# Designing a minibinder against SarZ

A lone tryptophan sits among the helices that form this site on SarZ, an HTH-type transcriptional regulator from Bacillaceae. Around it lie small alanines, larger hydrophobic residues and several acidic side chains. The binder has 71 residues. All structures and outcomes here are computed, and none has been measured.

Target: MKNIDYTQICVCANLRKKTRVVTQLYDKLLQPTGLKITQYSMLANIAHQQSVSISRLGAILLLDQTTITRNINLLKQNGYVDLMRDPQDARTKIITLTDKGVEKLNEAAPIWQDIQERIINDIGIEKYEEFYETLKTIQKIIKSYDEE

Starting binder: ESKREKKERLEEQFERFLERYAKRFARIEEKFAKSGDEEELKKELKKAFLRFKFRARAFRFDFFLLDLALQ

Modelled complex:
Amino acid sequence: MKNIDYTQICVCANLRKKTRVVTQLYDKLLQPTGLKITQYSMLANIAHQQSVSISRLGAILLLDQTTITRNINLLKQNGYVDLMRDPQDARTKIITLTDKGVEKLNEAAPIWQDIQERIINDIGIEKYEEFYETLKTIQKIIKSYDEE
Amino acid sequence: ESKREKKERLEEQFERFLERYAKRFARIEEKFAKSGDEEELKKELKKAFLRFKFRARAFRFDFFLLDLALQ
Repeated sequence: MKNIDYTQICVCANLRKKTRVVTQLYDKLLQPTGLKITQYSMLANIAHQQSVSISRLGAILLLDQTTITRNINLLKQNGYVDLMRDPQDARTKIITLTDKGVEKLNEAAPIWQDIQERIINDIGIEKYEEFYETLKTIQKIIKSYDEE
Repeated sequence: ESKREKKERLEEQFERFLERYAKRFARIEEKFAKSGDEEELKKELKKAFLRFKFRARAFRFDFFLLDLALQ
């Protein structure tokens, strides 16, 4: 009878381990663009929304207000995004991509897509879909704890 | 949802995307026809095309996933 390996049974430990190595791969392959995967993800989500408030982007990325604000300010400093007041609500700041930001996305997107396609082809579409659904289920479970 | 229904839905979404950008390009051309400002035309076309290119790539990935599911 084999000993229990806690990194094989603890949901949190296993996710942290796998997230670390997957992030390292994406960051390595994106390195020629100067983007980290987290920056690519933020820029891509802003592009998808066309424009988006800081708070909404934080909710989409599951980031707290302080973290998302800090990261958006760094992207603005690099010239990738603009911030402007919402014409409908002056208290809300809206994020849009600059031309430089979209150019950076167009540079990085083929690299990102190649990584995605290689992984999904090797895993197989059925297991990829099951994995994604499991992640959604985990998020739903966690959300139910917050609503107690 | 059937294989055919998923394909039709994605194709409809892509068609609406193409229509939205066709209207955007037409509006840029209309502004140029009124102003004659060639530098503004180039700037606006570049801006629209950069955004179109990124979004079109996102659709390419969605079609990749669809094709894989249909094999």

The binder lays its second helix along the site. Its K46, K47 and R51 form salt bridges with the target's E103 and D99, its F54 packs against the target's A44, A47, L105 and A109, and its F61 rests on the tryptophan, W112. Each mutant is compared with the template, the best design so far. Mutations are always in the binder, and in helix 2 unless noted.

1. What happens with F17->M in helix 1 and R55->K? The mutant ranks about the same, so the template stays. Position 17 has no steady target contact either way. R55 hydrogen-bonds to the backbone of the target's A47 and leans on its Q50, whereas lysine only grazes them, which suggests that these arginine contacts contribute little.

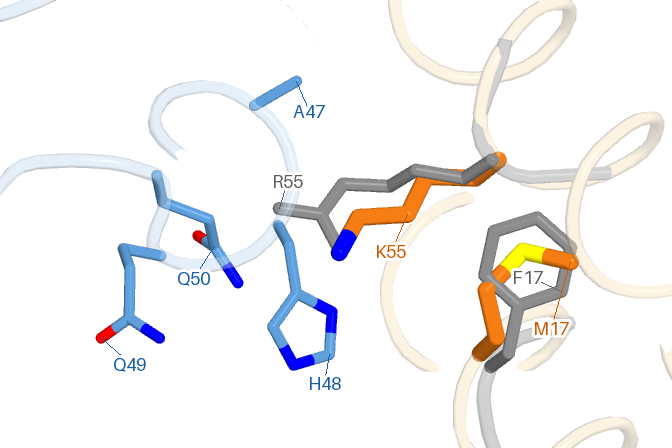
R55->K and F17->M, with target A47, H48 and Q50; in close-ups, old side chains are gray, new ones orange and target residues blue. Only one of the repeated predictions is pictured each time, with dashes for its possible hydrogen bonds; the description keeps to bonds found in a majority of the models.

2. How do F64->D and A69->H fare? They underperform badly in silico, and no reliable pose emerges. F64 packs against the target's E117, I120 and N121, while A69 hardly reaches the target. Aspartate would remove a hydrophobic surface and put a negative charge near E117, a plausible cause, though the histidine may contribute.

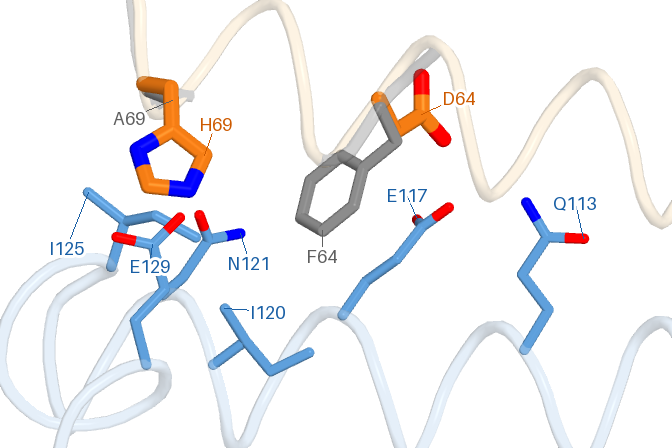
F64->D and A69->H laid onto the template's pose, with target E117, I120, N121, I125 and E129.

3. What about L50->Q with R57->D? This mutant is a far poorer predicted binder and cannot be placed with confidence. L50 lies against the target's D99, V102 and E103. R57 covers the target's A109 and P110 and hydrogen-bonds to Q113, a reach that short, acidic aspartate probably cannot match.

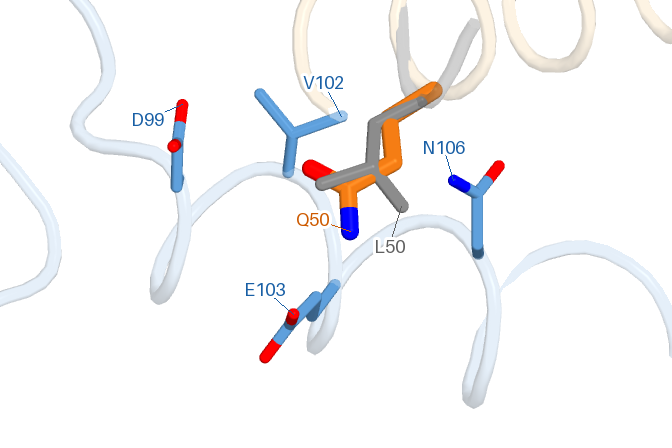
L50->Q laid onto the template's pose, with target D99, V102, E103 and N106.

4. What follows from K53->Y, R55->Y, F61->I and L68->F? The mutant ranks far worse, and its pose is uncertain. In the template, K53 touches the target's N106, R55 its A47 and L68 its I125, while F61 spans W112, Q113, Q116, E117 and I120. Isoleucine may cover that broad patch poorly, but any of the four mutations could be responsible.

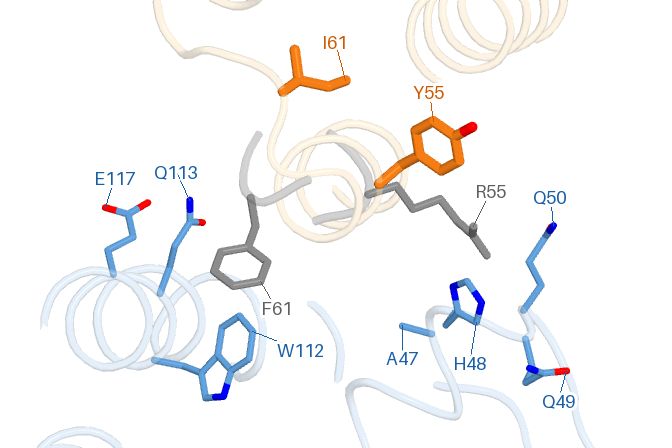
F61->I and R55->Y laid onto the template's pose, with target A47, Q50, W112, Q113 and E117.

5. How do F64->W and A69->K compare? The mutant is predicted to bind more tightly and becomes the template. W64 meets the same target residues as phenylalanine with a larger ring. K69 packs against the target's I125 and E129 and forms a salt bridge with the latter. Either gain could offset what is lost: R57's hydrogen bond to target Q113 and F61's contact with target I120.

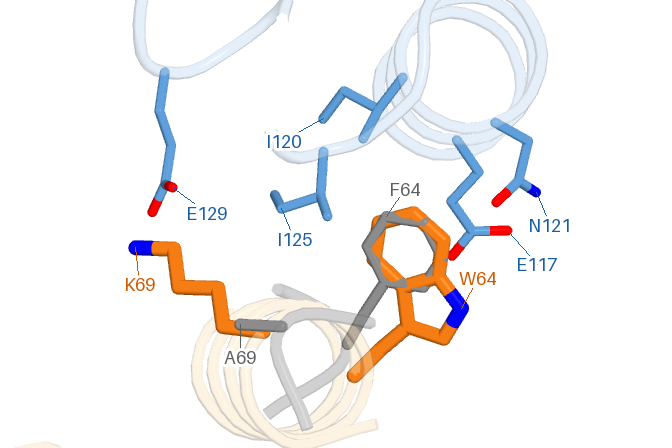
F64->W and A69->K, with target E117, I120, N121, I125 and E129.

6. What do K47->R and L50->D do? The ranking is essentially unchanged, and the template stays. R47 keeps the salt bridge to the target's D99 and adds packing. D50 retains a backbone hydrogen bond to the target's N106, but gives up leucine's packing and sits near the like-charged E103. Position 50 may be tolerant, or the two effects may cancel.

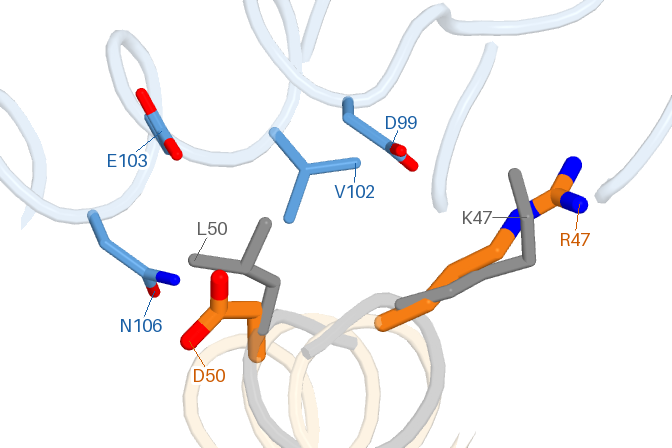
L50->D and K47->R, with target D99, V102, E103 and N106.

7. And K47->R and L50->D together with R55->Y and R60->Q? This mutant outperforms the template in silico, and all four mutations carry forward. R47 and D50 behave as before. R55 touches only the target's Q50 in the template, whereas Y55 packs on its A47 and hydrogen-bonds to that backbone. Position 60 still just brushes target Q113, to which R57 regains its hydrogen bond in place of a backbone one. Since the first pair alone is neutral, the gain probably involves Y55, Q60 or both.

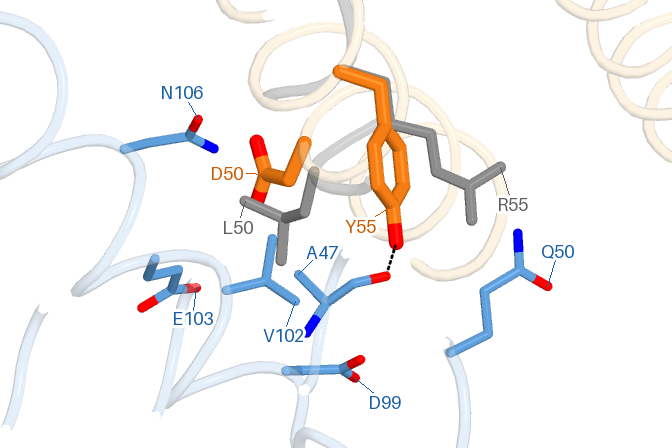
L50->D and R55->Y, with target A47, Q50, D99, V102, E103 and N106.

8. Where do Y55->H and R57->I lead? They are expected to hurt binding. Histidine preserves both of tyrosine's contacts with the target's A47. Isoleucine loses arginine's packing on the target's A109 and P110 and has only a backbone hydrogen bond to Q113, making position 57 the likelier cause.

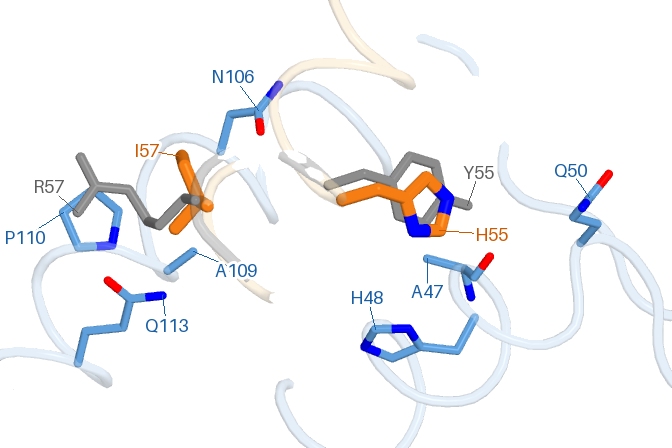
R57->I and Y55->H, with target A47, A109, P110 and Q113.

9. What comes of K6->E in helix 1 and L66->V? The mutant is a better predicted binder and takes over as the template. Neither position touches the target steadily, before or after, so the contacts do not explain the gain.

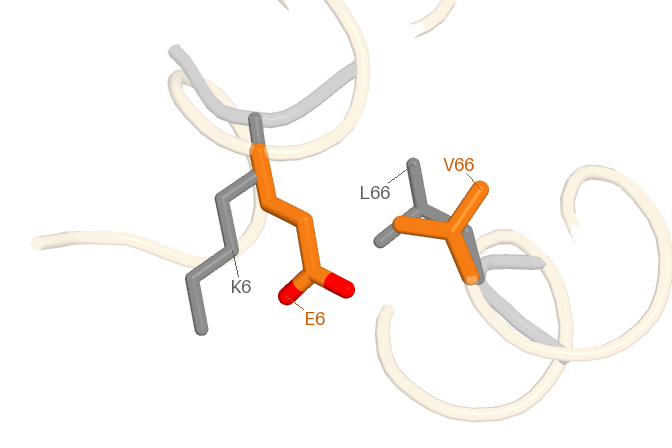
K6->E and L66->V, with no target residue close enough to be drawn.

10. How about R47->Q and L68->F? Predicted binding is much weaker. Q47 trades the salt bridge to the target's D99 for a hydrogen bond. F68 touches the target's I120 as well as I125, while R57 loses its hydrogen bond to target Q113. The lost charge pair may matter, or the bulkier ring may shift the helix.

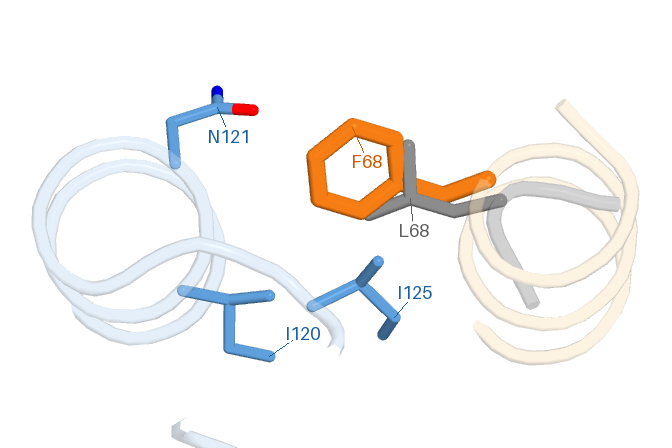
L68->F, with target I120, N121 and I125.

11. What is the effect of R51->L, R57->I, A58->G and Q60->R? The mutant ranks worse. L51 still touches the target's V102 but cannot form a salt bridge with D99, and I57 again leaves the target's A109 and P110. G58 loses a faint contact with target H48, and glycine tends to loosen helices. These losses apparently outweigh R60's new salt bridge to target E117 and R47's new hydrogen bond to the backbone of target L97.

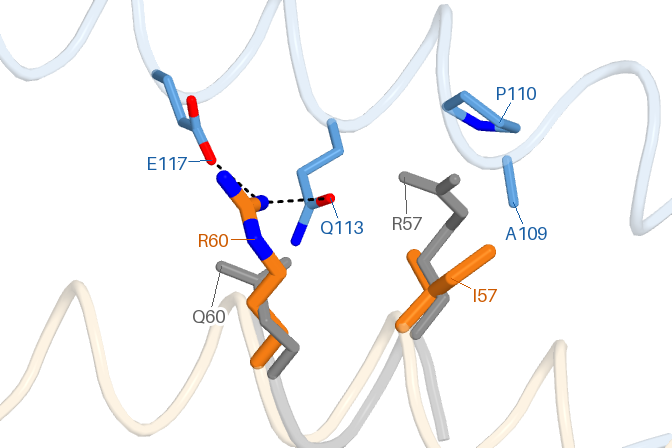
R57->I and Q60->R, with target A109, P110, Q113 and E117.

12. How do Y55->W, L65->D, L68->V and K69->R perform? They rank far below the template, without a dependable pose. In the template, Y55 meets the target's A47, L65 its I120 and Y128, and L68 and K69 its I125. Aspartate would bring a charge into that hydrophobic patch and valine would shorten the reach, though neither is tested alone.

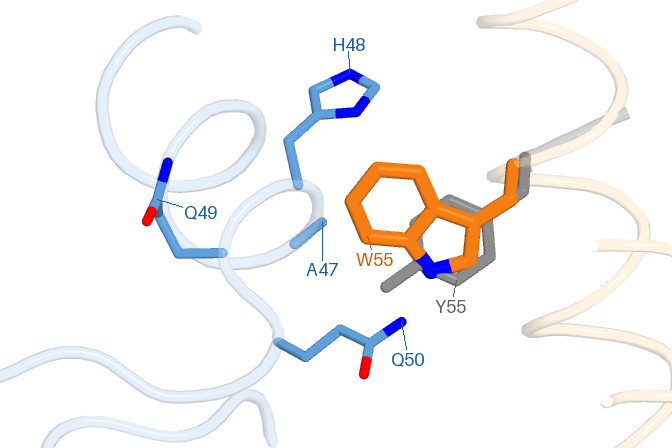
Y55->W laid onto the template's pose, with target A47, H48, Q49 and Q50.

13. What happens with R57->Y and K69->F? The pair is expected to hurt binding severely. Y57 packs on the target's P110 and Q113 but leaves A109, and bonds to Q113 only through backbone. The binder's Q60 also loses its hydrogen bond to Q113. F69 keeps lysine's packing on the target's I125 and E129, but offers that glutamate no positive charge.

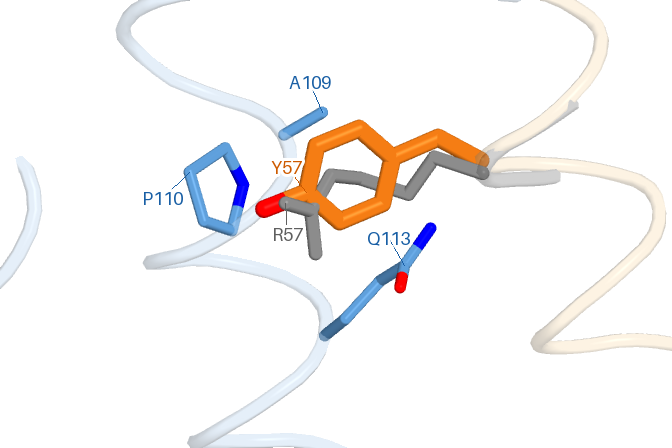
R57->Y, with target A109, P110 and Q113.

14. And R57->Y with K69->M? This mutant also underperforms by a wide margin. The contacts change in the same way, with flexible methionine packing where phenylalanine does, so ring bulk at 69 is unlikely to be the explanation. Y57 is the shared suspect, although both mutants also remove the charge of K69.

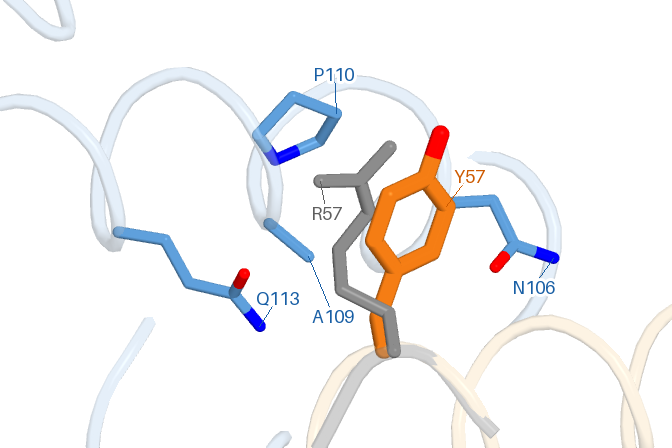
R57->Y, with target N106, A109, P110 and Q113.

15. What about K3->F in helix 1, with K53->L, F54->E and F61->E? The result is a far poorer predicted binder with no trustworthy pose. The template's K3 forms a salt bridge with the target's E129, which phenylalanine cannot do, and K53 touches target N106. The glutamates probably cost most, as they put charges where rings cover the target's alanine-rich patch and W112.

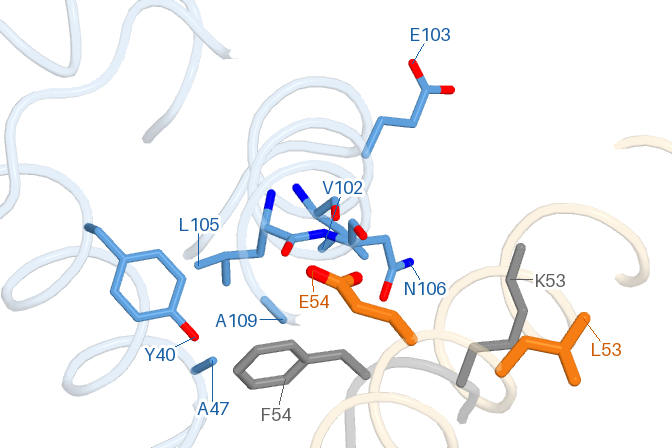
F54->E and K53->L laid onto the template's pose, with target A47, L105, N106 and A109.

16. How do K46->Y, D50->T, R51->I and Y55->F fare? The mutant is predicted to bind more weakly. Y46 and I51 give up salt bridges to the target's E103 and D99, although Y46 still hydrogen-bonds to E103. F55 packs on the target's A47 and H48 but lacks the hydroxyl to bond with A47, and R57's bond to target Q113 disappears. T50 removes a like-charge pairing and packs on target V102, apparently too little to compensate.

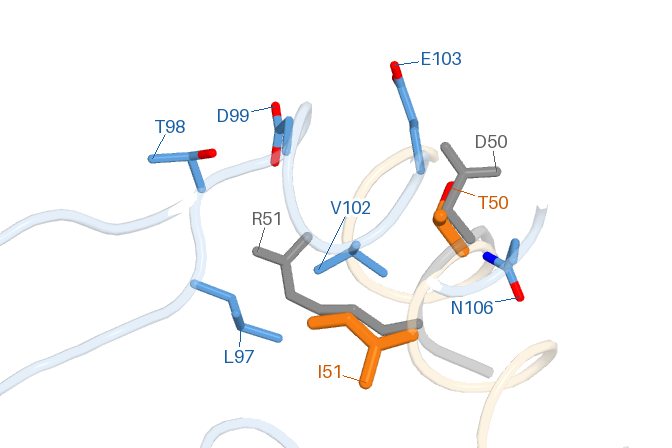
D50->T and R51->I, with target D99, V102, E103 and N106.

The best design is mutant 9, which carries K6->E, K47->R, L50->D, R55->Y, R60->Q, F64->W, L66->V and A69->K. It ranks far better than the starting binder, and its interface is predicted with confidence.

Final binder: ESKREEKERLEEQFERFLERYAKRFARIEEKFAKSGDEEELKKELKRAFDRFKFYARAFQFDFWLVDLKLQ

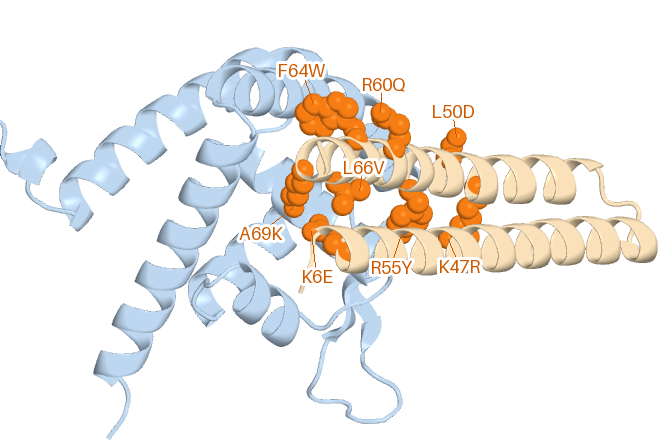
The whole final complex, with the target pale blue, the binder pale orange and side chains that differ from the start as orange spheres.

Because every mutant changes several positions, preferences at single positions are inferences. The predictions favor a helix with an aromatic middle: F54 against the target's alanine-rich patch, F61 against its W112, and W64 against its E117, I120 and N121. Leucines at binder positions 65 and 68 continue the hydrophobic stripe over the target's I120, Y128 and I125.

Around this stripe, the predictions favor positive side chains at binder positions 46, 47 and 51, facing the target's E103 and D99, and lysines at 3 and 69, near its E129. Position 57 appears to need arginine's long reach across the target's A109 and P110 to Q113, since every mutant replacing it ranks worse. Tyrosine suits position 55, while position 50 seems more forgiving. The changes to avoid are acidic residues at 54, 57, 61, 64 or 65, larger or smaller substitutes for L68, and neutral replacements for the residues that form salt bridges.